Side-chain recognition between a minibinder and a bacterial OsmC-like protein

The target, a bacterial OsmC-like protein: MEEIHFYQVNVKWEKDRIGIASAPGLSSIQVATPPEFPGGHPGIWSPEHLFVASVNSCYMTTFLAIAKNSKLEFSDFESSANGKLEMVEGRYSITEIVLDAKIRISNESDRAKALKVMEKSEKVCLISNSIKTVVRLTANVVNFV

The starting binder, 92 residues long: GREERRARLREILRYAARLEDPERFRRELIAYLARELGVEDEHDPKSFLVYQIADVLAGDFTAQNISILFGLLDDDEPAFDALADFYERYRQ

Predicted complex (target, then binder):
């Protein structure tokens, strides 16, 4: 029942502060130093974006798994994430990521259950539990007729 | 503590993986947990945990679901205790 999985990724320098990130069987993406740093490139994913995105996407996949097994019916899901980069004891660190998630439910009697599932999803997200960054959640449930 | 509860959960998972009638186990587990945790129906906010536990143990043994189950039960001693009590009664 216990399994070990490996996730192989590669990055190859292309030019300037830009590289190509790849993984077996996946589409490649450009990555670059973000524009706030010397030599940075606007309009391209940065390591900072990828770090924050890993938490945001893990939240979604965790929510989907729990919602499926918990018989929570929903028709829409969206989350955004903001990561805070700041100096801590002489070095830059992403100290906090705030998730802002919204789901649409079809039955108003599920509102409290939906909020509980959203909260527990963040708590058990494996990426959030694999990093030092503090992850916080703002959860919103809507039910539009 | 935590190591003991996780060892117990692994034992329960190994037992559940060998069930001949996982649907009966699921139904009886749902009923037991709902009573012990005071869950009235599927809309009760606590119901998510009852179904999460029962559905994973009844055959949804993906690594993600197992990881989620361990995380949820680390933080809910009453739910863990109820599961462990059910397991002891059922395995007889």

The site is largely helical. Target residues Thr61 to Lys71 form one side and Asn107 to Val124 the other, with the N-terminus close by. Nonpolar Ile66, Val117 and Val124 lie among polar Asn69 and Ser70 and several lysines. The binder meets this surface mainly with helices 3 and 4 and the loop preceding helix 3.

All structures, and all gains, losses and neutral effects, are computational estimates rather than measurements. Each variant is made from and compared with the working design, the best binder up to that point. Mutations always refer to the binder.

1. If you make p.Glu42Gln + p.Val56Lys in the starting binder, predicted binding goes down sharply. Loop residue Glu42 originally makes a backbone hydrogen bond to target Lys113, and Val56 in helix 3 grazes target Asn69. The variant cannot be placed reliably, so its contacts are unknown. Both mutations make the binder more positive, which may suit this lysine-rich site poorly.

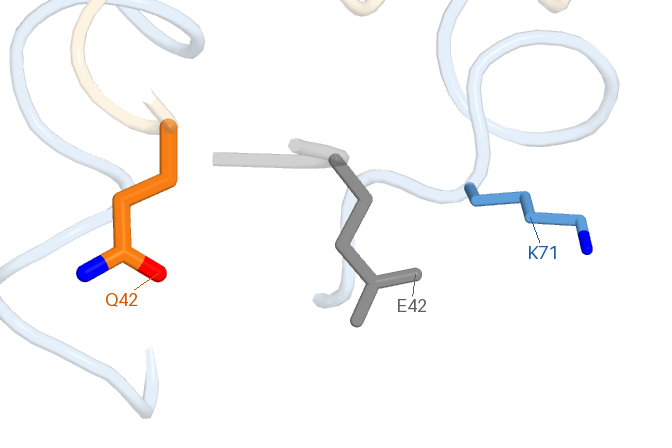
The p.Glu42Gln mutation near target Lys71, overlaid on the earlier design's pose, with the old side chain gray, the new one orange and the target residue blue. The close-ups each come from a single predicted structure, whose polar contacts are dashed; the description keeps to bonds found in a majority of the models.

2. The pair p.Arg26Trp + p.Ser47Tyr makes predicted binding much weaker. Arg26 in helix 2 sits near the like charge of target Lys71, while Ser47 in helix 3 hydrogen-bonds to target Lys113. No dependable complex emerges for the variant. Tyrosine may be too large for the serine's place, although the tryptophan could also be responsible.

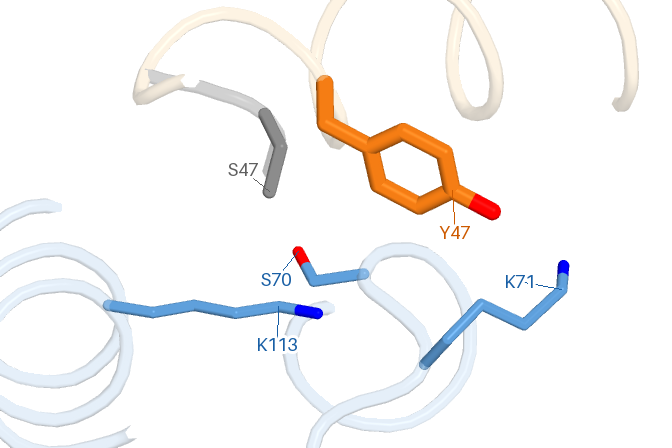
The p.Ser47Tyr mutation with target Ser70, Lys71 and Lys113.

3. For the p.Glu42Val + p.Asp75Gln variant, computed affinity stays about level. Valine keeps the hydrogen bond to target Lys113, as is reasonable for a bond made by the backbone. Position 75 in helix 4 only skims the target, near Lys123, with either side chain. The starting binder remains the working design.

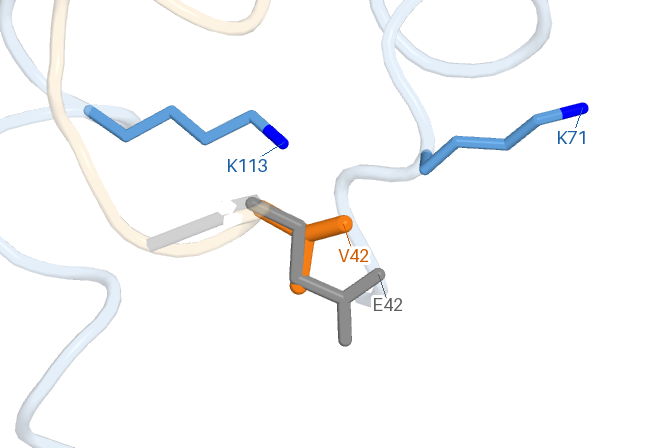
The p.Glu42Val mutation with target Lys71 and Lys113.

4. If you make p.Asp55Asn, predicted binding goes up. Asp55 in helix 3 scarcely reaches target Asn69, whereas asparagine rests against it and hydrogen-bonds to its backbone. An amide can donate a hydrogen bond and a carboxylate cannot, which plausibly explains the gain. The close approach of binder Arg26 to target Lys71 also disappears. The mutation is carried forward.

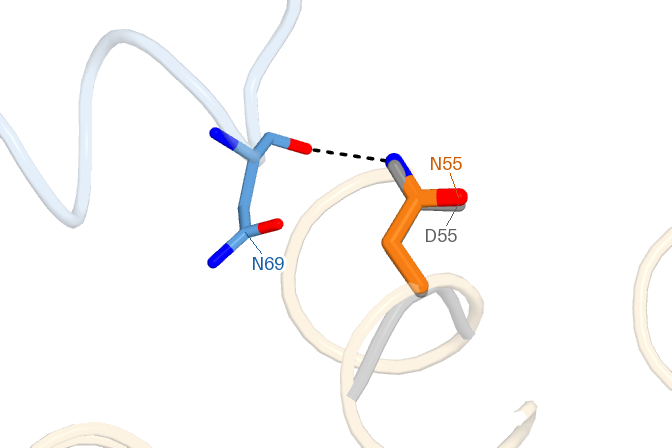
The p.Asp55Asn mutation with target Asn69.

5. The pair p.Pro45Glu + p.Asp60Glu makes little difference to modelled binding. In helix 3, Glu45 retains proline's contact with target Ala112 and adds a salt bridge to Lys116. Loop position 60 loses its faint contact with target Lys68 and Asn69. The new ion pair may barely repay the cost of shedding water, or the mutations may offset each other. Neither is kept.

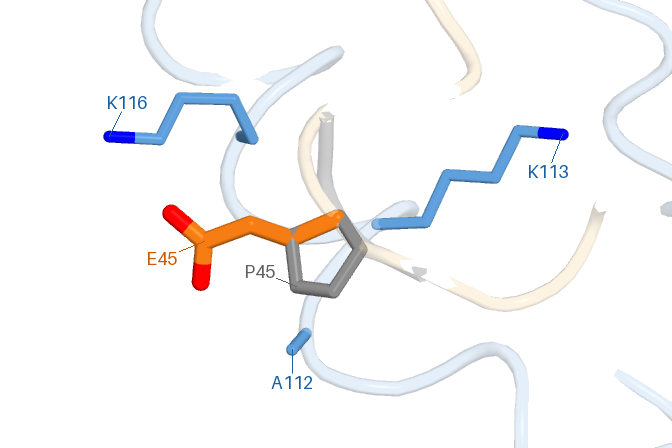
The p.Pro45Glu mutation with target Ala112, Lys113 and Lys116.

6. For the p.Phe48Ile + p.Leu72Phe variant, predicted affinity falls steeply. Phe48 in helix 3 lies against target Lys113, Lys116, Val117 and Lys120. Isoleucine touches target Ser70 but loses the backbone hydrogen bond to it, along with the Lys120 contact. In helix 4, Phe72 adds target Ile66 to leucine's partners, Lys120 and Val124. Binder Ser47 also loses its hydrogen bond, suggesting that the redistributed bulk unsettles the fit, though neither mutation can be singled out.

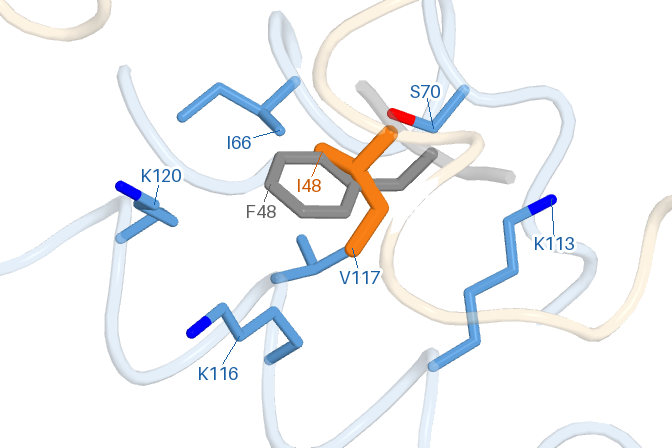
The p.Phe48Ile mutation with target Ser70, Lys113, Lys116, Val117 and Lys120.

7. If you make p.Ser47Trp + p.Tyr51Trp, expected binding drops a long way. Ser47 bonds to target Lys113, and Tyr51, one helical turn on, lies against target Ser70 and Lys71. With two tryptophans there, no trustworthy binding arrangement is found. Crowding by the neighbouring indole rings is a plausible cause.

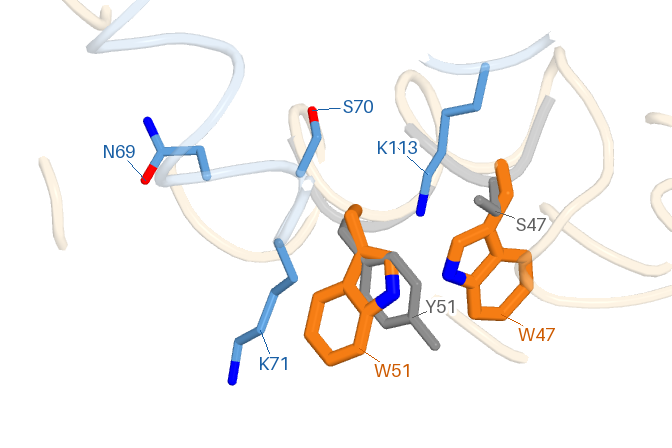
The p.Ser47Trp + p.Tyr51Trp mutations with target Asn69, Ser70, Lys71 and Lys113.

8. The pair p.Phe48Tyr + p.Phe61Met makes predicted binding stronger. Tyr48 preserves the phenylalanine's contacts and also settles against target Ser70, while loop position 61 gives up a marginal contact with target Met1. Binder Val56 and Asp60 now engage target Asn69, binder Asn65 releases it, and binder Asp75 meets target Lys123. A ring with a polar edge may suit the mixed surroundings of position 48, but its share of the gain is not isolated. Both mutations enter the working design.

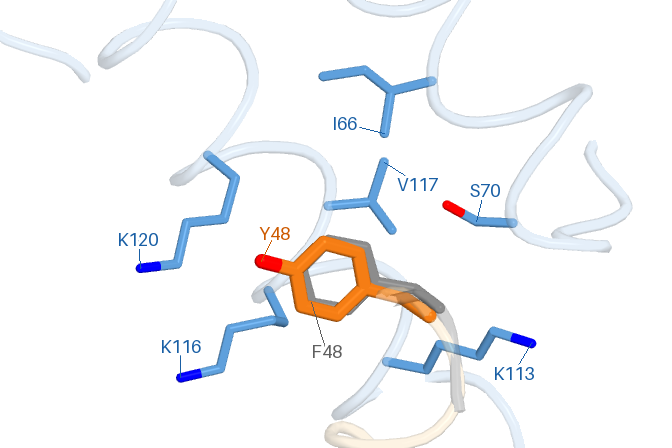
The p.Phe48Tyr mutation with target Ser70, Lys113, Lys116, Val117 and Lys120.

9. For the p.Arg14His + p.Ser47Gln variant, computed affinity falls. Position 14 in helix 1, previously without a lasting contact, now brushes target Met1, and binder Arg10 gains a salt bridge to target Glu2. Gln47 still bonds to target Lys113, but the main-chain hydrogen bond between binder Gln52 and target Asn69 is lost. The longer side chain may keep its partner at the cost of shifting helix 3.

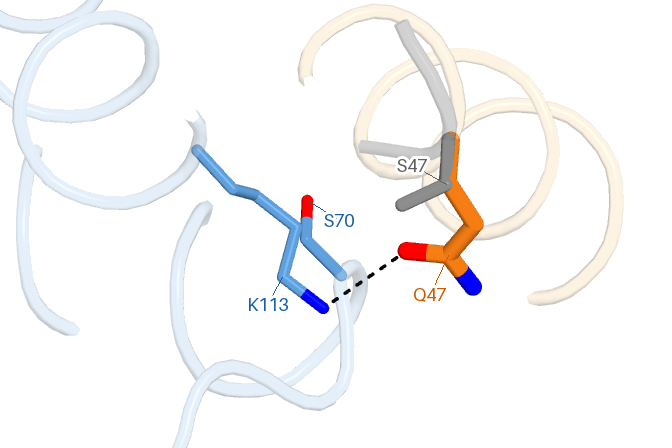
The p.Ser47Gln mutation with target Ser70 and Lys113.

10. If you make p.Tyr51Glu + p.Asp60Tyr, predicted binding goes down greatly. Glu51 keeps the contact with target Ser70 but loses Lys71, despite their opposite charges. In the working design, Asp60 forms a salt bridge with target Lys68 and a hydrogen bond to Asn69; Tyr60 merely grazes Asn69. Binder Gln52 also loses its bonds to target Asn69 and Ser70. Both mutations could contribute to this broad loss of contact.

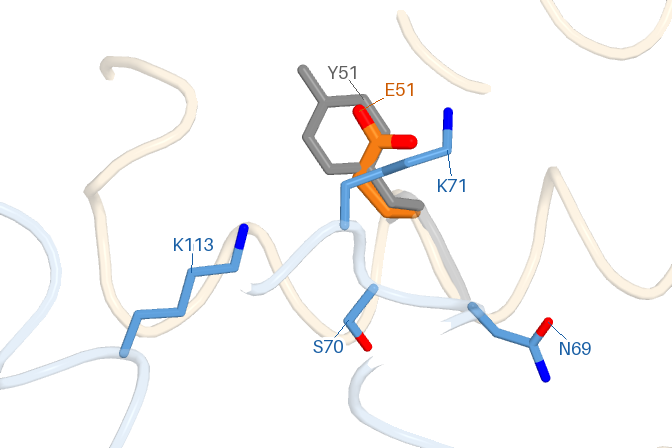
The p.Tyr51Glu mutation with target Asn69, Ser70, Lys71 and Lys113.

11. The pair p.His43Glu + p.Tyr48Trp makes modelled binding weaker. Loop residue His43 rests on target Ser109 and hydrogen-bonds to Asp110. Glutamate keeps only a trace of the former contact and may be repelled by the aspartate. Trp48 extends its contacts to target Ile66, but binder Ser47 and Asp75 let go of target Lys113 and Lys123, respectively.

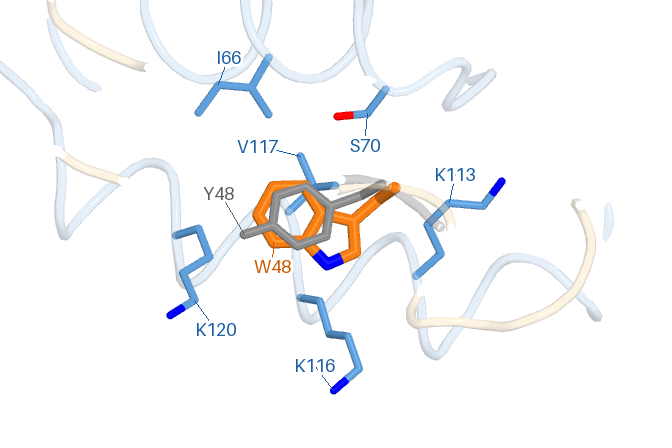
The p.Tyr48Trp mutation with target Ile66, Ser70, Lys113, Lys116, Val117 and Lys120.

12. For the p.Leu13Ile variant, predicted affinity is essentially level. Leu13 in helix 1 lies against target Met1, which isoleucine hardly reaches. This contact with the end of the target chain appears to contribute little. Leucine stays.

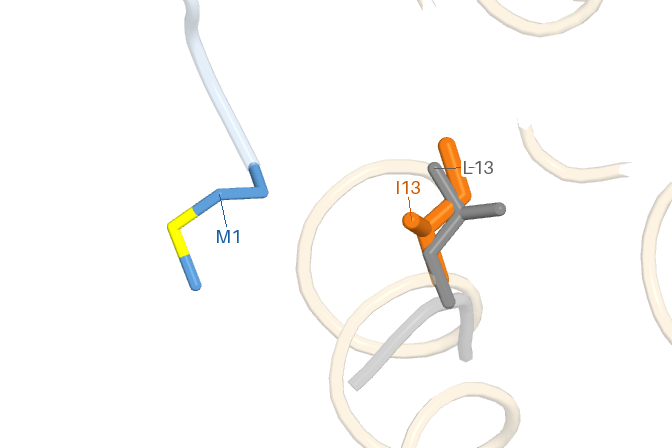
The p.Leu13Ile mutation with target Met1.

13. If you make p.Tyr48Trp + p.Gln52Asn, computed binding goes down. Trp48 trades packing against target Ser70 for Ile66. In helix 3, Asn52 keeps glutamine's hydrogen bonds, adds one to the backbone of target Ile66 and leans on Asn69. Binder Asp75 again loses its salt bridge to target Lys123, but the contacts do not clearly explain the decline. Tryptophan, shared with variant 11, is the suspect and may be oversized here.

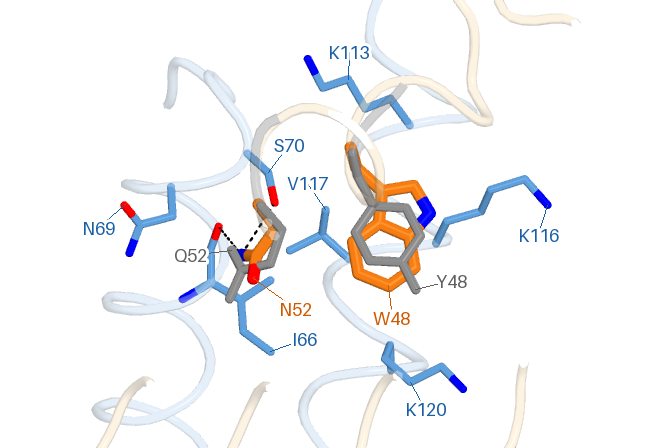
The p.Tyr48Trp + p.Gln52Asn mutations with target residues including Ile66, Asn69, Ser70 and Val117.

14. The pair p.Glu42Gln + p.Ser47Asp makes predicted binding weaker. Asp47 turns the hydrogen bond with target Lys113 into a salt bridge. Gln42 keeps its backbone bond but forfeits the salt bridge that Glu42 now makes with target Lys71, and binder Arg26 again approaches that lysine. This loss may matter, but valine was tolerated at position 42 in an earlier background, so replacing the serine may be the greater cost.

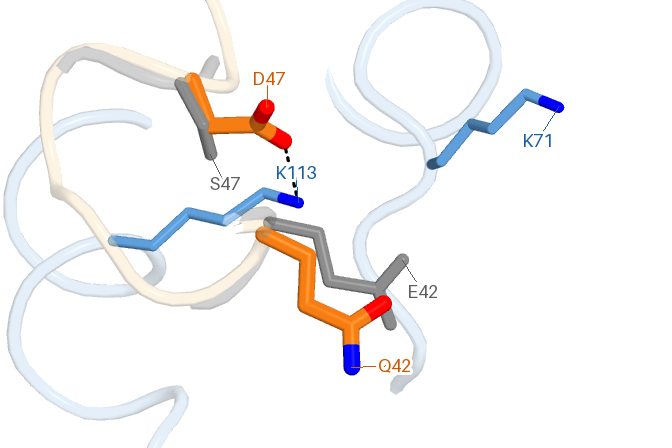
The p.Glu42Gln + p.Ser47Asp mutations with target Lys71 and Lys113.

15. For the p.Tyr51Phe variant, expected affinity stays about level. Phenylalanine covers target Ser70 and Lys71 as tyrosine does, which suggests that the ring supplies the contact and the hydroxyl is dispensable. The working design keeps tyrosine.

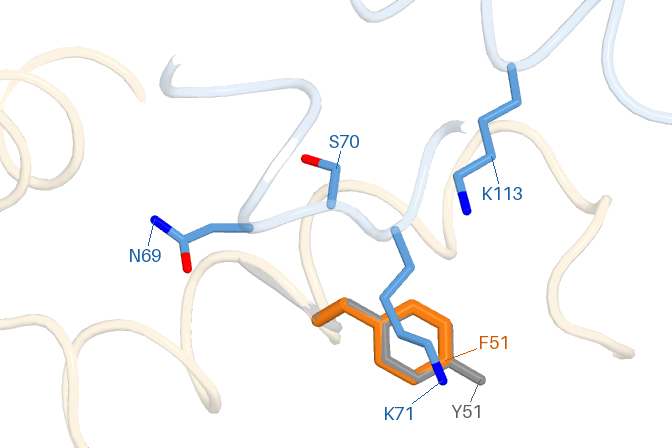
The p.Tyr51Phe mutation with target Asn69, Ser70, Lys71 and Lys113.

16. If you make p.Lys46Ala + p.Gln52Phe, predicted binding goes up. Phe52 gives up glutamine's hydrogen bond to target Ser70, keeps the main-chain bond to Asn69, and lies against Ile66 and Asn69. Binder Tyr48 shifts its packing from target Ser70 to Ile66. Binder Asp75 parts from target Lys123, so that salt bridge seems inessential. Covering nonpolar Ile66 is a likely benefit. Position 46 in helix 3 has no lasting target contact before or after, but removing its positive charge could also help. Both mutations are kept.

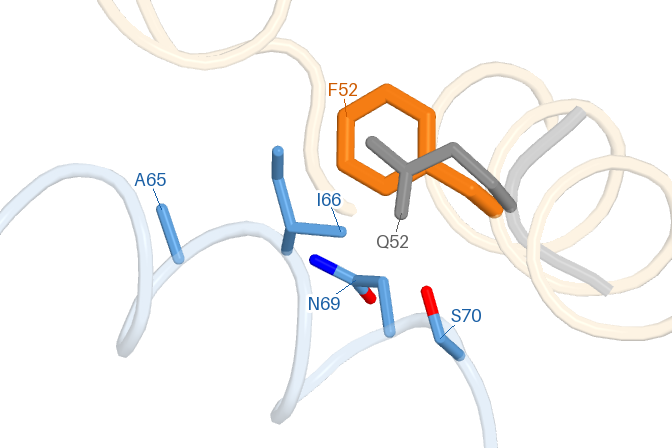
The p.Gln52Phe mutation with target Ala65, Ile66, Asn69 and Ser70.

The best design overall is variant 16, carrying p.Lys46Ala + p.Phe48Tyr + p.Gln52Phe + p.Asp55Asn + p.Phe61Met. Its interface is modelled with confidence, and it is predicted to bind far better than the starting binder.

Its sequence: GREERRARLREILRYAARLEDPERFRRELIAYLARELGVEDEHDPASYLVYFIANVLAGDMTAQNISILFGLLDDDEPAFDALADFYERYRQ

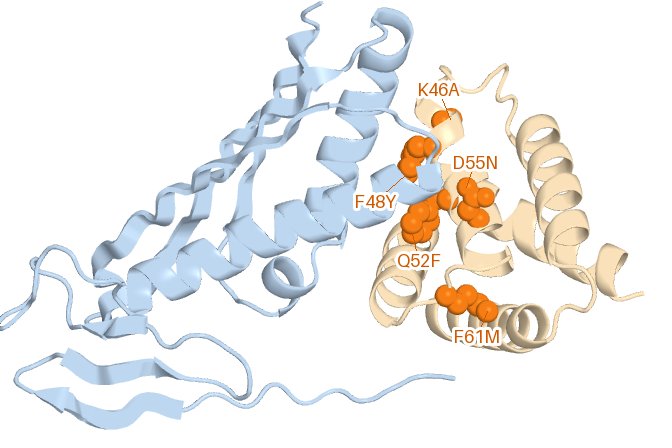
The final complex, with the target pale blue, the binder pale orange and the side chains that differ from the start as orange spheres.

Against this target, the predictions favor an aromatic face on binder helix 3: tyrosine at 48 against target Ile66, Val117 and the surrounding lysines, tyrosine or phenylalanine at 51 over Ser70 and Lys71, and phenylalanine at 52 over Ile66 and Asn69. Beside these rings they favor a small serine at 47 for target Lys113 and asparagine at 55 for the backbone of target Asn69, the only gain traced to a single mutation.

Around that face, the favored design keeps binder Glu42 and Asp60 paired with target Lys71 and Lys68, and binder His43 bonded to target Asp110. Aliphatic Ile68 and Leu72 in binder helix 4 rest against target Val124. The predictions disfavor larger or charged residues at 47, isoleucine or tryptophan at 48, glutamate or tryptophan at 51, and added positive charge near the site, although each of these cautions rests on variants with two mutations.